Recognition of NusB by an antibody Fv

The target was the transcription antitermination protein NusB from an unclassified Veillonella, or possibly one domain of it. The site was a largely helical surface with a short strand and adjoining loops, where exposed hydrophobic side chains lay among acidic ones. The structures were modelled, so every effect on binding described here is a prediction.

Target sequence: MNHRRLARVFAFETIYADTFSGDVIEEAVLDTTNMQGKANQFAEQLIVGVRNEKEQLDAALQEFSPKRKMERFPKVELTILRMAAWELLHPQEDTPAKVVINEAVLLAKEFGGETSYKYINAILHNLAASRQ

Starting Fv: VH: EVQLVQSGAEVKKPGASVKVSCKASGYSSDFDLIHWVRQAPGQGLEWIGYILESDGLKTYRRKFQGRVTMTADTSTSTVYMELSSLRSEDTAVYYCARGEVRTGGLDYWGQGTLVTVSS VL: DVQVTQSPSSLSASVGDRVTITCRSSQSLPEGYGKNYLSWYLHKPGKAPQLLIYEASKRASGVPDRFSGSGSGTDFTLTISSLQPEDFATYYCQQKLLNLLTFGQGTKVEIK

Co-folded model of the target and the binder:
Amino acid sequence: MNHRRLARVFAFETIYADTFSGDVIEEAVLDTTNMQGKANQFAEQLIVGVRNEKEQLDAALQEFSPKRKMERFPKVELTILRMAAWELLHPQEDTPAKVVINEAVLLAKEFGGETSYKYINAILHNLAASRQ
Amino acid sequence: EVQLVQSGAEVKKPGASVKVSCKASGYSSDFDLIHWVRQAPGQGLEWIGYILESDGLKTYRRKFQGRVTMTADTSTSTVYMELSSLRSEDTAVYYCARGEVRTGGLDYWGQGTLVTVSS
Amino acid sequence: DVQVTQSPSSLSASVGDRVTITCRSSQSLPEGYGKNYLSWYLHKPGKAPQLLIYEASKRASGVPDRFSGSGSGTDFTLTISSLQPEDFATYYCQQKLLNLLTFGQGTKVEIK
């Protein structure tokens, strides 16, 4: 089992659920107290990071999406873009940009529309290249 | 050969708390979720939440937030669900069940624990 | 709110009948969401629920092939091709949407 991949799934589900809480009554609440495992710790880092830096992340992504404002992306794909952007802007020693992008593409294939992984890949590649 | 064994039936008064245990055996996955589901008399199944036994990561349905606490003791492979401020409508059979993170199907269930709340 | 609605709420049938139960999720799923995290359970009084179908169409281990699941998006179906005496029970569908599980209200299948 890949602890980082599991953590990204949990983080995605949690952050995406925020869009329901903002528009609809929240029905599930993630409790991250007593986080002791590797998957739990990385998930918390992603969740807190995206929540705290949403505007900064959207501004960074918007540069590589000139035709569509970030708020007009489908909520699944927007969540994936924000998570990956956060990882790209806060690089970890053991997680190269190509791994971050590949994991975002995998999330898009699992949770998103059939072809949305293509534009997610393009946007994130351009963002990663701009950060050299 | 996954087995989930729950603690025995309980009778409680309104305003009290109940703590139900669920001991797991026969599996070695660090990433199985233990869910809690209840069924009140004459009602359908109602999901309460889950806990990741190995990590303590947990999610509750909002209606139970503030009244439910889920904990795990990894040394005994046991998870607990505590429900506080009990009301008569909390009378139900409480089940623990195993689910895998991605499939969402609950493939192994405990025998159920009847909790009766009466004055 | 994510709601999962089963139809019918109850039905009467004879051994050998073909039974179809439907499950409809509310339209809260985002555009492009493609995973079918829908499960079906059989539940008899005094026993724990039994998983029949997961991921809309996959049969759980040990479940007879007379049980089949189908559907996608918001509409799902459980079919029992030839009802047996042990199949008289209440059936539940259950959707997983992200980290939220929601059960349908149940369908009671009774002997006619």

Residues are numbered sequentially along each chain, not by an antibody scheme. Binder residues are marked heavy or light, and all others belong to NusB.

In the starting model, the backbones of heavy Lys58 and Tyr60 hydrogen-bonded to the target strand at Asp31 and Val29, while heavy Leu57 and Val101 lay against Phe10. Light Leu98 rested on Glu13, Tyr16 and Phe20. Salt bridges joined light Lys96 to Glu13 and heavy Arg102 to Glu110. Each mutant was made from, and compared with, the best design at that point, called the template.

1. Light Y33R + G34T altered neighbours in CDR-L1, where the tyrosine lay against Phe111 and the glycine only grazed it. The pair was predicted to be neutral, and the template was kept. Light Arg33 contacted Val76, Phe111 and Gly112 and hydrogen-bonded to the Phe111 backbone, while light Thr34 found no steady partner. The long arginine side chain may have stood in for the ring, but its added contacts brought no net gain.

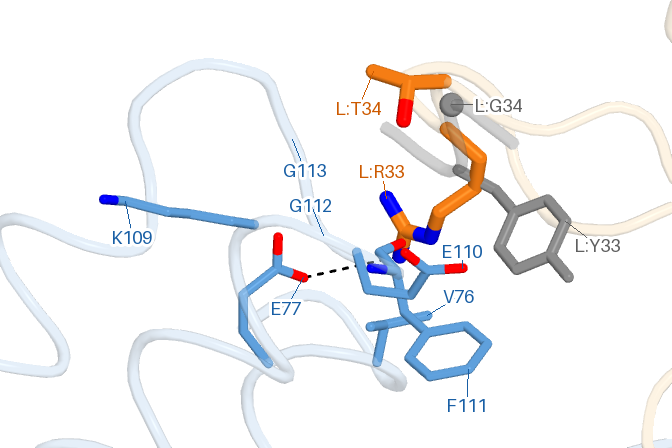
Light Y33R + G34T is shown near target Val76, Phe111 and Gly112, with old side chains gray, new ones orange and target residues blue. These views use one predicted model apiece and draw its polar contacts as dashes; a bond that most other predictions lack is treated as absent in the text.

2. Heavy R102K exchanged the CDR-H3 arginine that formed a salt bridge with Glu110 for another cation. The mutant ranked about level with the template and was not adopted. Its pose was too uncertain to show whether lysine, with an ammonium group in place of the broad guanidinium, preserved the bridge.

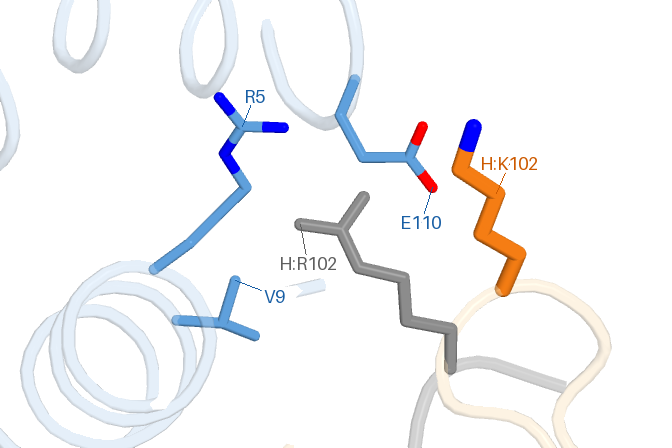
Heavy R102K is shown with target Arg5, Val9 and Glu110.

3. Light P30T + E31D replaced a CDR-L1 proline resting on Tyr16 and shortened a glutamate that had no steady target contact. The modelled interaction got weaker, so the template stayed. Neither new residue could be placed reliably. Losing the proline ring may have loosened the loop, although the effects of the two mutations could not be separated.

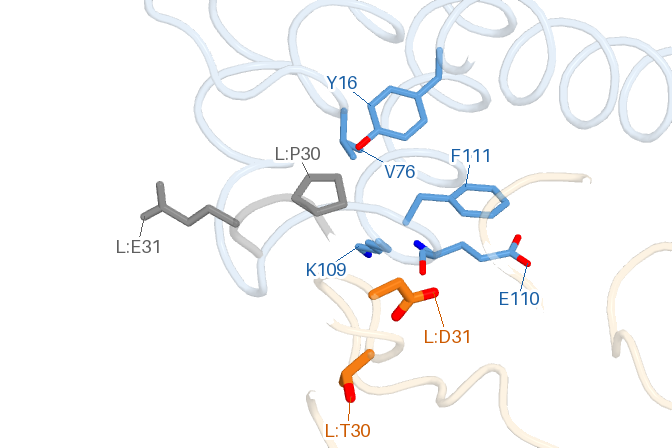
Light P30T + E31D is laid onto the template's pose near target Tyr16, Val76 and Phe111.

4. Heavy Y50S + light Y33S cut back a CDR-H2 tyrosine that brushed Phe10 and the CDR-L1 tyrosine lying on Phe111. The combination was predicted to impair binding and was dropped. The model gave no dependable position for either serine. Loss of aromatic surface was a plausible cause, since serine lacks the reach that arginine had offered at light position 33, but either mutation could have been responsible.

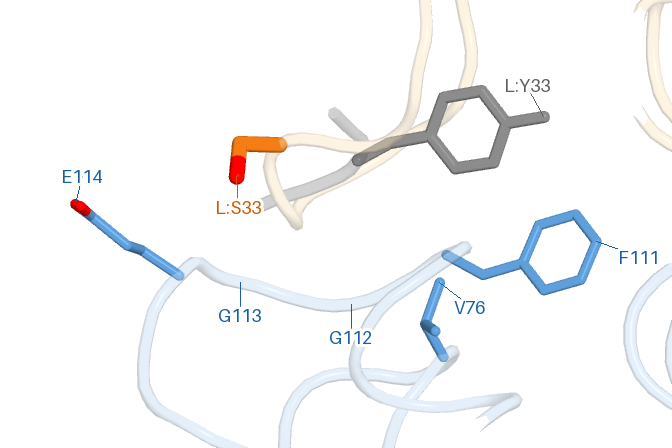
Light Y33S is shown beside target Val76, Phe111 and Gly112.

5. Heavy D55Y + light N99R changed CDR-H2 and CDR-L3. The aspartate had touched Gly37 and hydrogen-bonded to Asn40, and the asparagine had made only glancing contact with Glu13, Thr14 and Ala28. This mutant ranked higher and became the template. Heavy Tyr55 lay against His3 and Leu6, and light Arg99 reached Leu30 and formed a salt bridge with Glu13. Nearby, heavy Leu57 exchanged Asn40 for Met35, and heavy Val101 left Leu6. Better filling of space and a cation beside Glu13 could each have helped, but neither mutation was tested alone.

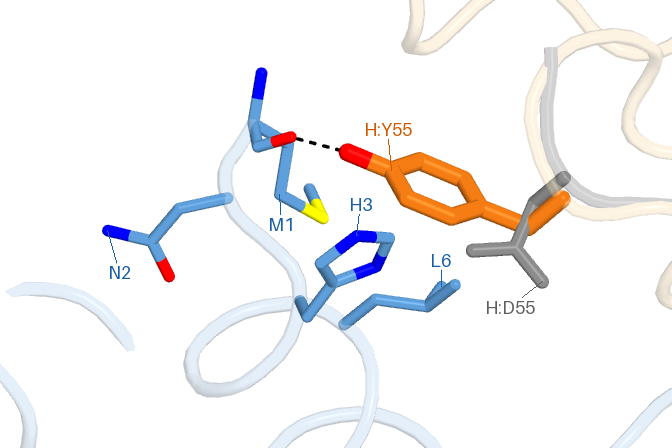
Heavy D55Y is shown near target His3 and Leu6, with the old binder laid onto the new pose.

6. Heavy D30L + light L100K replaced a CDR-H1 aspartate that scarcely reached Met1 and a CDR-L3 leucine set against Glu27 and Ala28. The pair was predicted to be deleterious and was discarded. No reliable pose emerged, so contacts could not explain the loss. Lysine might seem a natural partner for Glu27, but a solvent-exposed charge pair need not repay the loss of leucine packing.

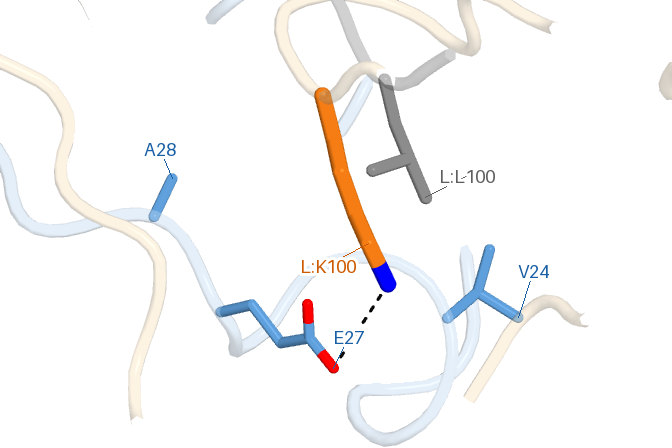
Light L100K is shown with target Val24, Glu27 and Ala28.

7. Heavy F31D put a carboxylate in place of the CDR-H1 ring that lay on Met1. Predicted binding was essentially unchanged, and the template kept its phenylalanine. The aspartate only skimmed Met1 and Leu6, but heavy Arg102 now touched Met1, heavy Val101 regained Leu6 and heavy Tyr55 reached Ala39. These adjustments may have compensated for the missing ring.

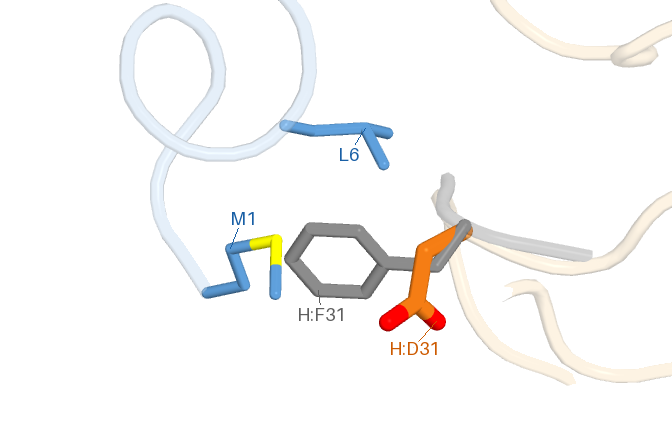
Heavy F31D is shown near target Met1 and Leu6, with the old binder superposed on the new pose.

8. Heavy R102I + light G34A replaced the arginine paired with Glu110 and added a methyl group to the glycine at the edge of Phe111. The modelled interaction got stronger, and both mutations were carried forward. Heavy Ile102 nestled among Met1, Val9, Glu110 and Phe111. Light Ala34 touched Gly112 and made a main-chain hydrogen bond with Phe111, while light Tyr37 gained a hydrogen bond to Glu110. A branched hydrocarbon probably suited this largely nonpolar patch, with the tyrosine giving Glu110 a polar partner, although the gain could be assigned only to the pair.

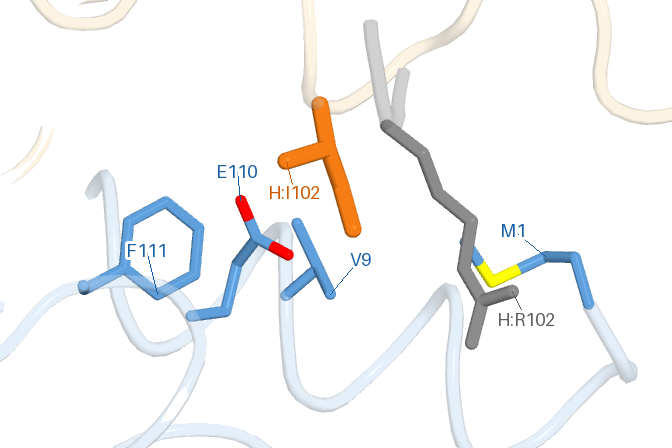
Heavy R102I is shown among target Met1, Val9, Glu110 and Phe111, with the old binder laid onto the new pose.

9. Heavy F31L + light R99N exchanged a ring that now covered Met1, Asn2, His3 and Leu6, and reverted an arginine that in this template contacted only Leu30. The mutant ranked lower and was set aside. Heavy Leu31 retained Asn2 and Leu6, and light Asn99 hardly reached Glu13, Thr14 and Ala28. Reduced packing at either position could have accounted for the decline, although the ring had been dispensable in the previous template.

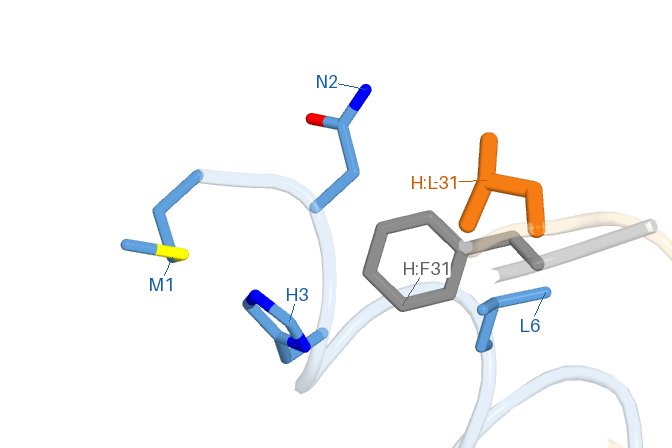
Heavy F31L is shown against target Met1, Asn2, His3 and Leu6.

10. Heavy Y55S removed a tyrosine that hydrogen-bonded to His3 and also contacted Leu6, Ala39 and Asn40. The mutation was predicted to be neutral, leaving the template in place. Heavy Ser55 hydrogen-bonded to Asn40 and, backbone to backbone, to Gln36. Polar bonds from a small residue apparently made up for the packing of a large one.

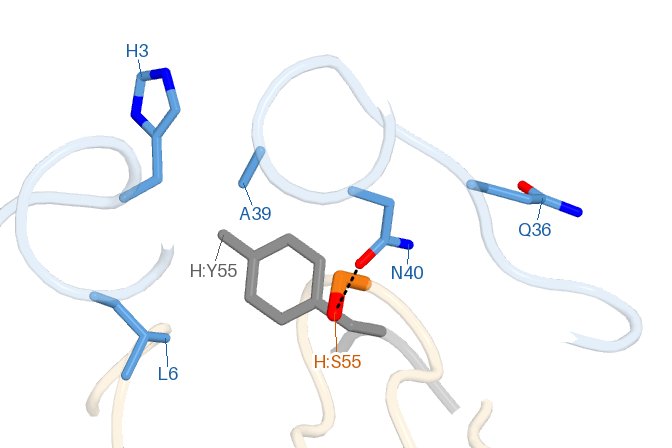
Heavy Y55S is shown with target His3, Leu6, Gln36 and Asn40.

11. Heavy Y55D + light R99N restored the starting residues in place of that same tyrosine and the arginine touching Leu30. The modelled interaction stayed about the same, and the template was retained. Heavy Asp55 hydrogen-bonded to the backbone of Lys38, Ala39 and Asn40, which perhaps offset the marginal contacts of light Asn99. Undoing the mutations of mutant 5 thus carried no clear cost here, suggesting that their value depended on the rest of the interface.

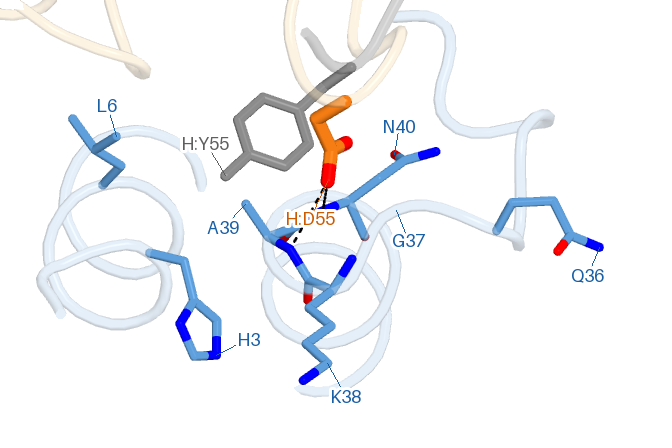
Heavy Y55D is shown beside target Gly37, Lys38, Ala39 and Asn40.

12. Light E31D removed a methylene group from a glutamate that by now touched Pro74 and shared a main-chain hydrogen bond with Lys75. The mutation was predicted to improve binding greatly, and the mutant became the template. Light Asp31 lay against Lys75, and its backbone bonded to those of Lys75 and Val76. Light Leu29 also reached Phe20, and the backbone of light Pro30 bonded to Tyr16. The shorter side chain probably let the whole loop seat more closely. The same mutation had been part of mutant 3, whose loss may therefore have reflected light P30T or the different template.

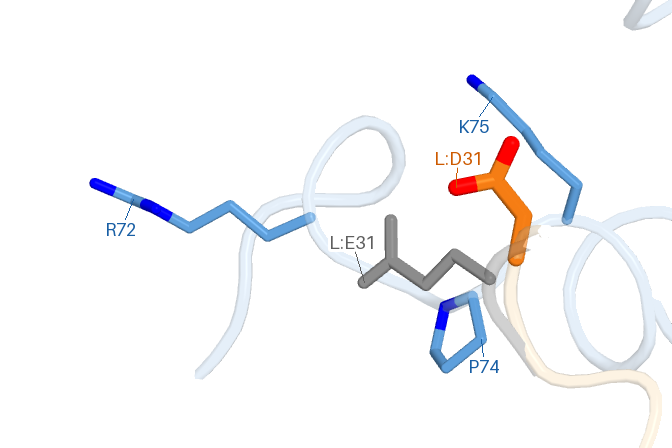
Light E31D is shown with target Arg72, Pro74 and Lys75.

13. Light L98N + R99Y changed adjacent CDR-L3 residues. The leucine had lain across Glu13, Tyr16, Ala17 and Phe20, while the arginine had contacted Phe10, Glu13 and Leu30 and hydrogen-bonded to Thr14. The mutant ranked far lower and was rejected. Light Asn98 bonded to the Glu13 backbone and kept Phe20 but lost Tyr16 and Ala17, and light Tyr99 lay against Val24, Ala28 and Leu30. Both changes appeared to loosen the hold on the helix carrying Glu13.

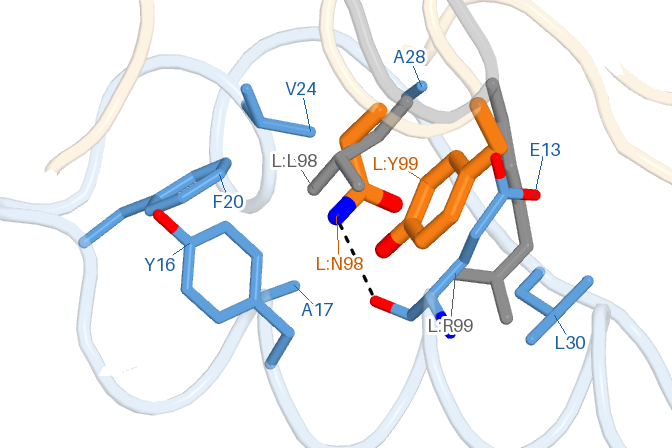
Light L98N + R99Y is shown among target Glu13, Tyr16, Phe20, Val24, Ala28 and Leu30.

14. Light R99F replaced only the arginine, with its contacts to Phe10, Glu13, Thr14 and Leu30. The modelled interaction got much weaker, and the template stood. The ring touched just Ala28 and Leu30, while heavy Lys58 and Thr59 lost packing against the target strand. Because asparagine had been tolerated in mutant 11, albeit in an earlier template, lost charge was probably not the whole reason. A rigid, bulky ring seemed to fit poorly between the helix and the strand.

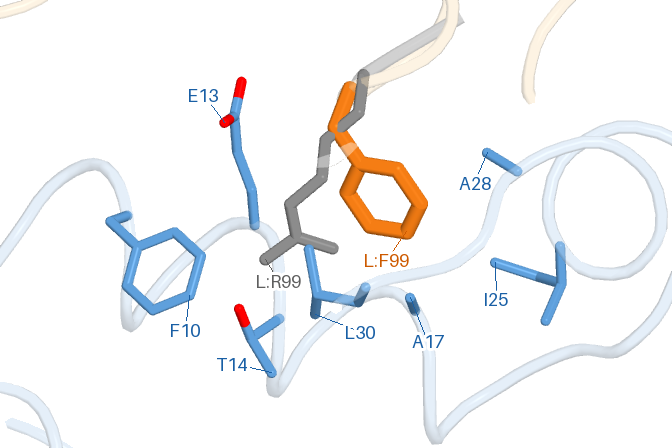
Light R99F is shown with target Phe10, Glu13, Thr14, Ala28 and Leu30.

15. Light D31I substituted a branched hydrocarbon for the aspartate whose backbone bonded to Lys75 and Val76. It was predicted to be deleterious and was not kept. Light Ile31 lost those bonds and merely brushed Tyr16, and across the interface heavy Phe31 lost Met1, Asn2 and His3. Branching close to the main chain may have disfavoured the loop shape needed for backbone pairing and shifted the binder.

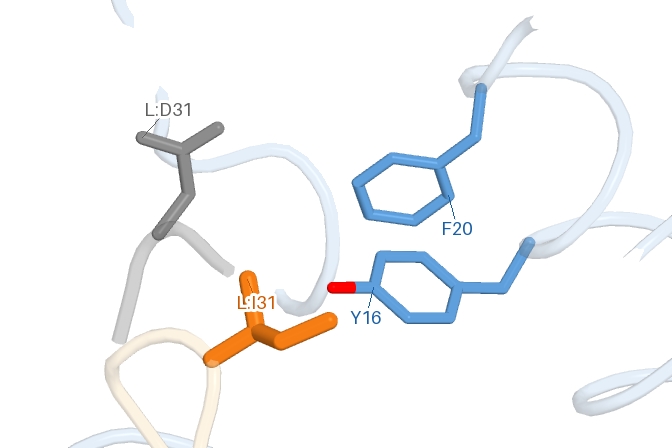
Light D31I is shown near target Tyr16 and Phe20, with the old binder laid onto the new pose.

The best design was mutant 12, which carried heavy D55Y + R102I and light E31D + G34A + N99R. It ranked far higher than the starting Fv, and its interface was predicted with confidence.

Final Fv: VH: EVQLVQSGAEVKKPGASVKVSCKASGYSSDFDLIHWVRQAPGQGLEWIGYILESYGLKTYRRKFQGRVTMTADTSTSTVYMELSSLRSEDTAVYYCARGEVITGGLDYWGQGTLVTVSS VL: DVQVTQSPSSLSASVGDRVTITCRSSQSLPDGYAKNYLSWYLHKPGKAPQLLIYEASKRASGVPDRFSGSGSGTDFTLTISSLQPEDFATYYCQQKLLRLLTFGQGTKVEIK

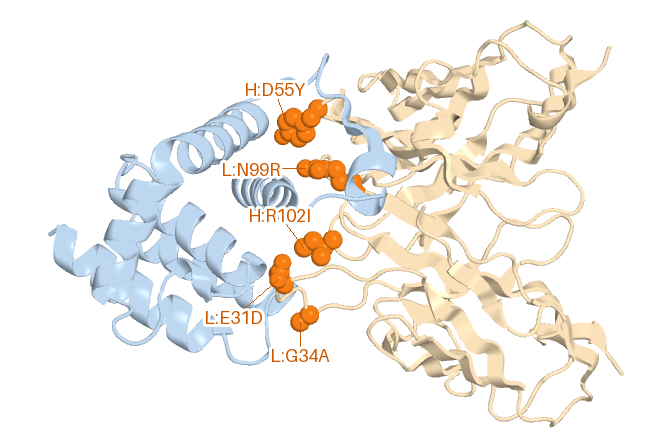
The whole final complex is shown with the target pale blue, the binder pale orange and the side chains that differ from the start as orange spheres.

The predictions favoured a binder that combined backbone pairing with nonpolar packing. The clearest single gain came from aspartate at light position 31, which outranked both glutamate and isoleucine and paired its backbone with Lys75 and Val76. Isoleucine at heavy 102 and alanine at light 34 were favoured together around Phe111. In CDR-L3, the preferred combination was leucine at light 98, over Tyr16 and Phe20, and a flexible, hydrogen-bonding arginine at light 99, beside Glu13 and Thr14. The strand pairing of heavy Lys58 and Tyr60 and the salt bridge from light Lys96 to Glu13 were present in both the starting and final models, but were never tested by mutation.

Heavy position 55 accepted either an aromatic ring or a small polar residue, and heavy 31 tolerated aspartate in one template. The predictions argued most strongly against an aromatic residue at light 99, and plainly against isoleucine at light 31. On the less certain evidence of paired mutations, they also discouraged giving up light Pro30, Leu98 or Leu100, or trimming heavy Tyr50 and light Tyr33 together to serine.